Client: The target is a secretion system C-terminal sorting domain-containing protein from Ignavibacteria, possibly just one domain of it, and the binder is a nanobody. Numbering runs sequentially along each chain, without an antibody scheme.

Target: MDGDLESVTSAEVSCGTNATNKRNPGIEQIEPLEYSLENNYPNPFNPSTSISYSIREMGLVTLKIFDVLGREVSVLVNEMKEPGKYSINFDASKLSSGVYIYYINAGNFTSSKKMILTK

Starting binder: QVQLQESGGGLVQAGGSLRLSCAASGTILSINSMGWYRQAPGKERELVAGIFADGDTFYADSVKGRFTISRDNAKNTVYLQMNSLKPEDTAVYYCAVPPGGRPPIRGYYDYWGQGTQVTVSS

Modelled complex:
């Protein structure tokens, strides 16, 4: 079962409305979803890391990467997303070692976190 | 309405230390990101340090290892400890807060303090 949609090299693919652990005995159930932005893994990373997030309600989602000077260095997500849990791979092979910031905007939910590239 | 008030600036000899404070009202700093910026005469405002809502921090290369940003949630106050000061650190220092979960980087700050002067003599 695969709602696999958008991750570059992460193992793809969670289905949107069926959260992790979709295989409950007896009854198909959808776990309650919350908006979230998780710590990237690995961190520090070189040159790739996985960024995971959760969406509660359908809407436009942007996930952007900045350097500490505020320059946008990548846009990983810019599209309508169904409710669900997502994971996307970020490849920083063209970037210098340093601190980077990832920022999710999903309507009224916004969150940002630091990640450390160590080449 | 959000108000930010910096304090702790002044005149100091090179090699000295200062601690700047940014006290907030109308918002809760423990759940927001915050940044310290500085502006020398004739120059653009530049990043000094930032702290995320989750407490992680980052620094401009020019101050890394010398400056430390920290937060006291009980006082709703963020600090900038400035050690090993150099004449190049002379500037007006501003604290700033982006709303909500927005990152503490240029372009996302809606609220700025009035600034506090730091002067480092050689």

Where do they meet?

Consultant: On a patch of target strands bearing F66, I101, Y103 and the stretch from T110 to K114, beside a loop running from D67 to G70. The binder reaches it mainly through CDR2 and CDR3. All the structures and binding effects here come from computation rather than measurement.

Client: Would you expect Y108→F to help this binder engage the target?

Consultant: No, predicted engagement seems unaffected, so the starting design remains the incumbent, our best so far. Either ring at this CDR3 position rests against target F66 and Y103, suggesting that the hydroxyl adds little. Elsewhere, binder P103 and I105 pick up hydrophobic contacts while binder F58 loses target I101.

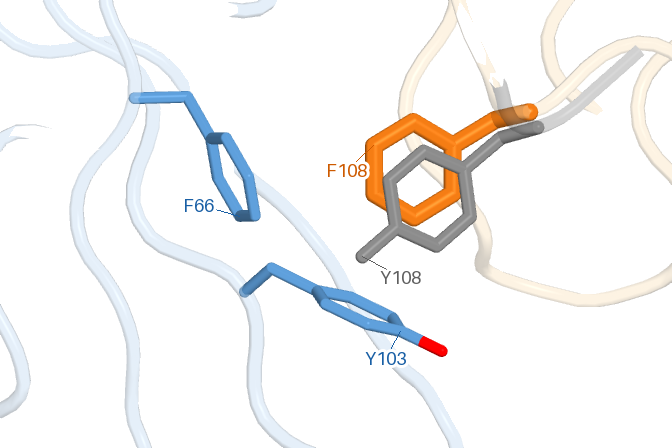
Y108→F beside target F66 and Y103, with the old side chain gray, the new one orange and target residues blue. Each close-up shows one of several predicted models, with close polar atoms joined by dashes; the text follows the consensus of the predictions, so the two can differ.

Client: We are deciding which designs to keep. Should F58→M/G101→Q bind worse than the incumbent?

Consultant: Yes, far worse by prediction, with no reliable bound arrangement. In the incumbent, F58 of CDR2 covers target V68 and I101, while G101 of CDR3 hydrogen bonds through its backbone to target T110 and S112. Methionine gives up the flat ring, and glutamine may crowd that close backbone approach. Either could be responsible.

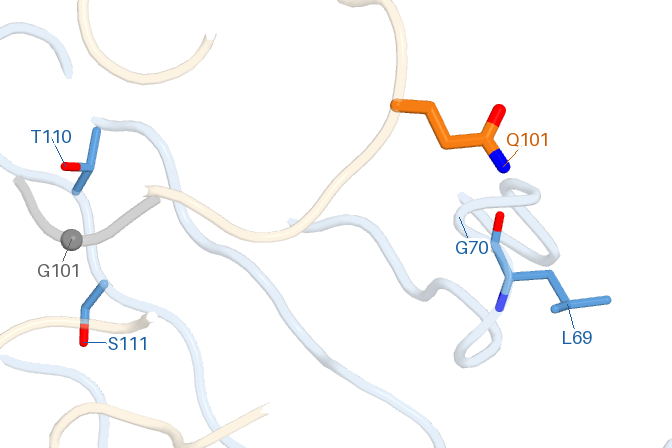
G101→Q overlaid on the earlier pose, with target L69, G70, T110 and S111.

Client: Determine whether D54→V/F58→Y retains, exceeds or falls short of the incumbent's binding.

Consultant: It is predicted to fall far short, and the model cannot place it convincingly. Valine removes the CDR2 charge that forms a salt bridge with target K113. Tyrosine brings a hydroxyl to the ring lying against hydrophobic target V68 and I101. This variant cannot separate those effects.

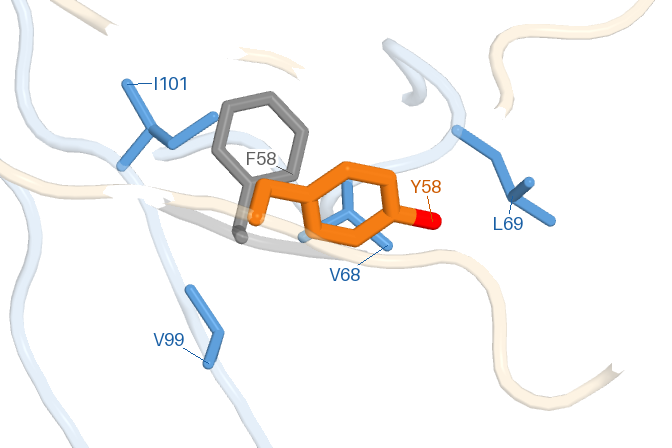
F58→Y superimposed on the earlier pose, near target V68, L69, V99 and I101.

Client: Does D54→N/F58→Y sacrifice binding strength?

Consultant: Yes, a great deal of predicted strength, and again the placement is uncertain. Asparagine keeps roughly aspartate's shape and stays polar, yet rescues nothing. The shared tyrosine is a suspect, since burying an unpartnered hydroxyl is costly. But both variants also remove the charge facing target K113, so the cause stays open.

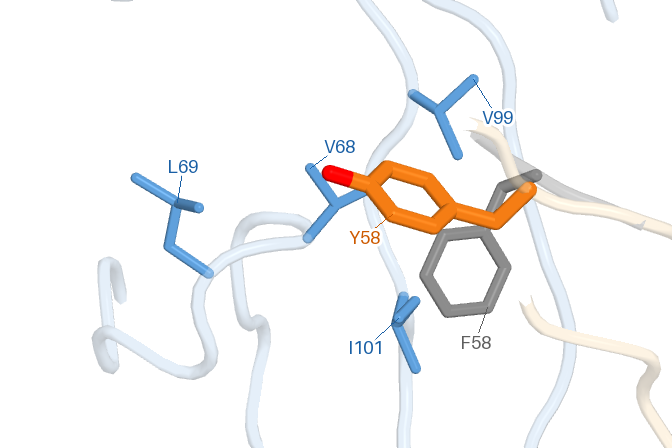
F58→Y from this variant, set on the earlier pose beside target V68, L69, V99 and I101.

Client: Say we engineer D56→P/F58→L/Y108→L into the binder. Gain, loss or no real change?

Consultant: A large predicted loss, without a trustworthy docking position. The leucines replace binder rings that meet target V68 and I101 on one side and target F66 and Y103 on the other. Proline constrains the CDR2 backbone where D56 leans against target K114. Poorer coverage and a distorted loop are both plausible.

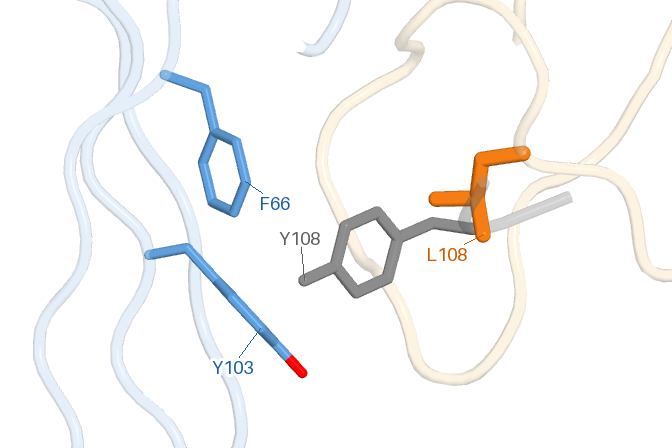
Y108→L overlaid on the earlier pose, with target F66 and Y103.

Client: Assess whether S33→T damages binding to the target.

Consultant: It does; predicted binding suffers severely, and no dependable complex emerges. This CDR1 serine only grazes target S112, so its contacts do not explain the size of the effect. Perhaps threonine's extra methyl group crowds the neighboring binder loops.

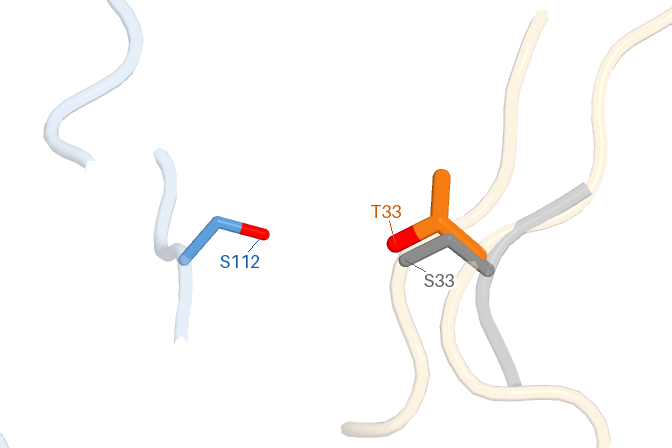
S33→T placed on the earlier pose, next to target S112.

Client: Would you expect T57→D to help engagement?

Consultant: Yes, it should help by prediction, and this variant becomes the incumbent. The CDR2 position keeps its backbone hydrogen bond to target K114, and binder I105 gains contact with target V68. A negative charge probably suits the neighborhood of target K113 and K114, although the new aspartate forms no salt bridge in this model.

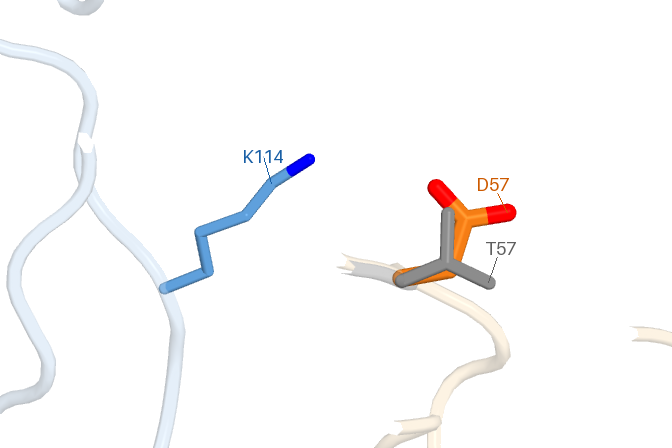
T57→D beside target K114.

Client: Should F52→L bind worse than this incumbent?

Consultant: Yes, it is predicted to be worse, so we keep the T57→D design. The CDR2 phenylalanine spans target I101, S112, K113 and K114, whereas leucine reaches only the lysines. Binder L47, in the framework, and I105 also lose touch with target V68. With these neighbors, the smaller side chain seems to leave the interface underfilled.

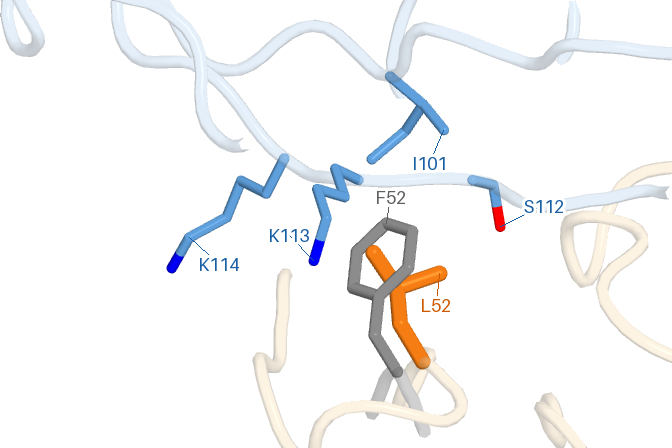
F52→L with target I101, S112, K113 and K114.

Client: Does R102→V retain, exceed or fall short of the incumbent's binding?

Consultant: It falls far short in the prediction, which finds no convincing way to seat it. The CDR3 arginine lies against target Y103, and its long side chain suits an aromatic face. Short, branched valine probably cannot reproduce that fit, and may disturb the backbone hydrogen bonds of binder G101 next door.

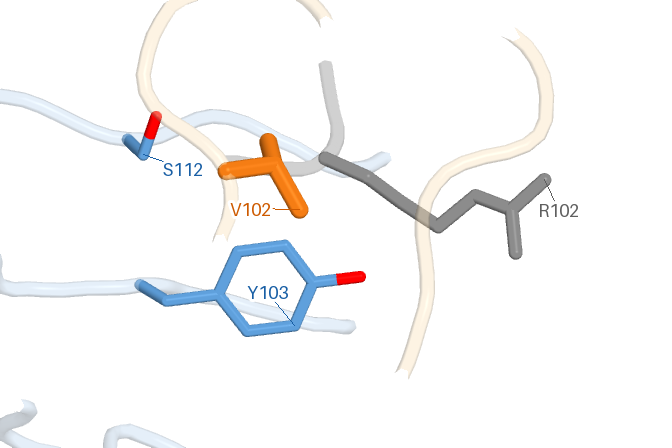
R102→V laid over the earlier pose, with target Y103 and S112.

Client: Does G100→L sacrifice binding strength?

Consultant: Yes, predicted strength drops sharply. This CDR3 glycine merely brushes target T110. Leucine adds a backbone hydrogen bond there, binder R102 gains a hydrogen bond to target Y103, and binder I105 reaches target I101. However, binder G101 loses its bonding to target S112, including the backbone-to-backbone link. I infer that this pairing is worth more than the additions, and that glycine lets the loop achieve it.

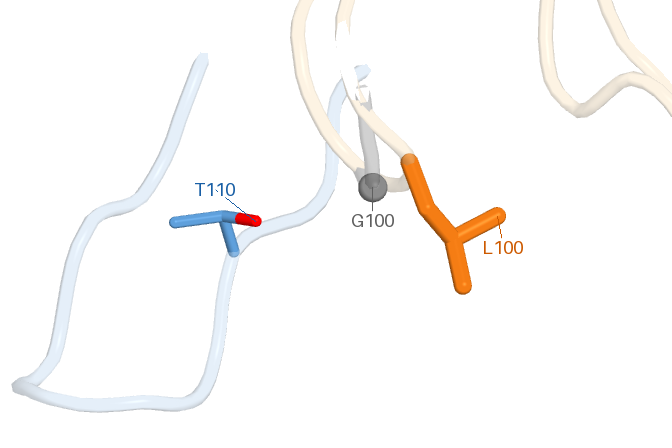
G100→L next to target T110.

Client: Say we introduce F52→L/P98→A/I105→F. Gain, loss or no real change?

Consultant: A large predicted gain, and all three substitutions join T57→D in the new incumbent. In CDR3, I105 touches target F66, V68 and G70; phenylalanine keeps F66 and G70 and exchanges V68 for L69 and I101. Binder L52 now holds all the contacts that F52 makes, and binder D57 forms a salt bridge with target K114. Binder L47 loses target V68, and binder P103 loses target S112.

The larger ring at 105 plausibly fills the hydrophobic patch better. Position 98 in CDR3 has no lasting target contact either way, though removing proline could let the loop resettle. No substitution can take sole credit, but leucine at 52, unfavorable alone, evidently works in this company.

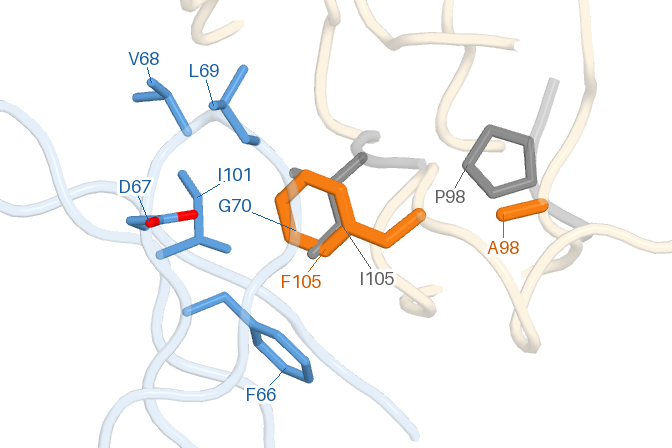
I105→F and P98→A, with target F66, D67, V68, L69, G70 and I101.

Client: Assess whether L52→Y/P103→V damages binding.

Consultant: It does, heavily by prediction, and the bound geometry becomes unreliable. Tyrosine puts a larger, more polar group where binder L52 fits against target I101 and S112 to K114. Valine removes the CDR3 proline that touches target Y103 and probably shapes the loop. Either change could spoil the fit.

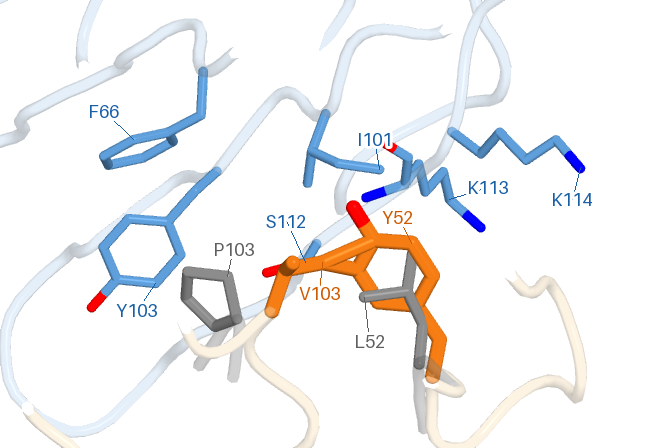
L52→Y/P103→V overlaid on the earlier pose, with target F66, I101, Y103, S112, K113 and K114.

Client: Would you expect D56→T/G100→D/P103→Y to help engagement?

Consultant: No, it should greatly hinder engagement; the model settles on no credible complex. Threonine removes an acid beside target K114, aspartate replaces the flexible glycine near target T110, and tyrosine replaces the compact proline against target Y103. The CDR3 changes are suspect given the earlier losses involving those positions, but neither is isolated here.

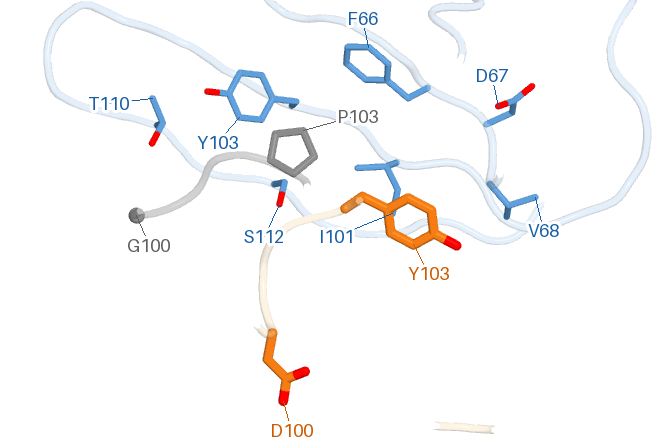
P103→Y and G100→D, with target F66, D67, V68, I101, Y103, T110 and S112.

Client: Should M34→T/Y109→V bind worse than the incumbent?

Consultant: No, it is predicted to bind better, and both substitutions carry forward into a new incumbent. Neither binder position, 34 in CDR1 or 109 in CDR3, touches the target consistently before or after. The only interface change is that binder L52 loses target K114, so contacts do not explain the gain. An indirect effect on loop shape is possible.

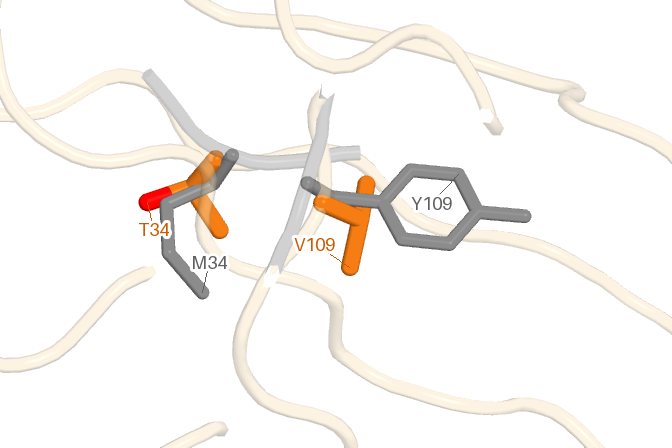
M34→T/Y109→V, with no target residue close enough to draw.

Client: Determine whether D54→L/F105→Y retains, exceeds or falls short of that binding.

Consultant: It retains about the same predicted binding, so the incumbent stays. Leucine trades the salt bridge to target K113 for nonpolar contact with that residue. Tyrosine keeps target F66, L69 and G70, swaps I101 for V68, and hydrogen bonds to the backbone of target D67 and V68. Binder D56 also gains a hydrogen bond to the target K114 backbone. Gains may offset losses, but the K113 salt bridge appears dispensable in this setting.

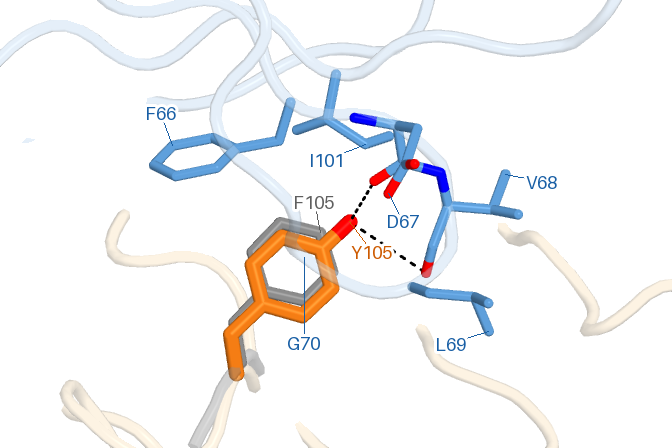
F105→Y with target F66, D67, V68, L69, G70 and I101.

Client: Does D56→E sacrifice binding strength?

Consultant: No, predicted strength is preserved, and the incumbent is unchanged. The longer acid keeps its contact with target K114 and adds a salt bridge. Binder D57 already pairs with that lysine in the incumbent, which may be why another partner offers little.

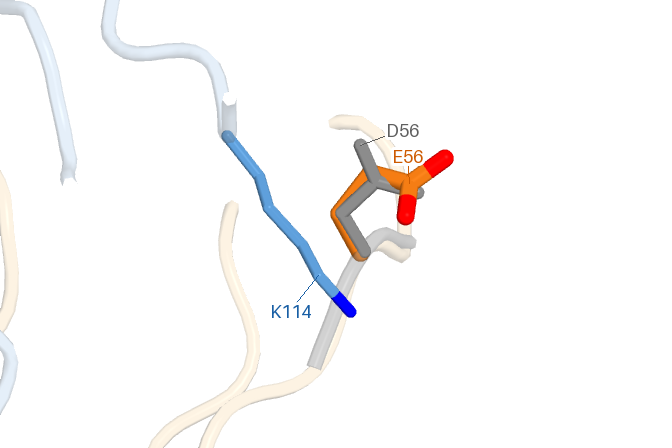
D56→E beside target K114.

Client: Which design comes out best overall?

Consultant: The one carrying M34→T/F52→L/T57→D/P98→A/I105→F/Y109→V. It is predicted to bind far better than the starting design, with a confidently modelled interface.

Its sequence: QVQLQESGGGLVQAGGSLRLSCAASGTILSINSTGWYRQAPGKERELVAGILADGDDFYADSVKGRFTISRDNAKNTVYLQMNSLKPEDTAVYYCAVAPGGRPPFRGYVDYWGQGTQVTVSS

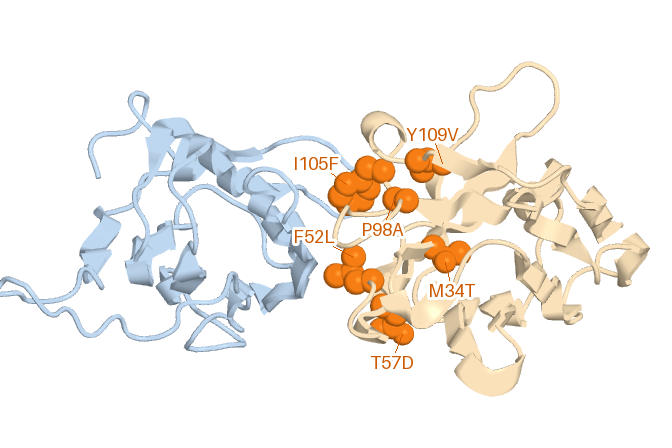
The whole final complex, with the target pale blue, the binder pale orange and side chains that differ from the start as orange spheres.

Client: So what does this target want from a binder?

Consultant: The predictions favor a CDR3 backbone paired with target T110 and S112 through binder G101, with glycine at 100 and with R102 and P103 against target Y103. They favor aromatic rings on the hydrophobic patch around target F66, I101 and the adjacent loop: phenylalanine at binder 58, and phenylalanine or tyrosine at 105 and 108. Binder 52 suits a hydrophobic side chain matched to its neighbors, leucine in the best design.

Facing target K113 and K114, they favor an acidic CDR2, particularly aspartate at 57, while either acid serves at 56 and the charge at 54 can be traded in at least one combination. They disfavor threonine at binder 33, leucine at 100 and valine at 102. Replacing binder F58 or P103 also looks risky, though those changes appear only alongside others. Extra contacts do not guarantee better predicted binding, especially when they cost the backbone pairing with target S112.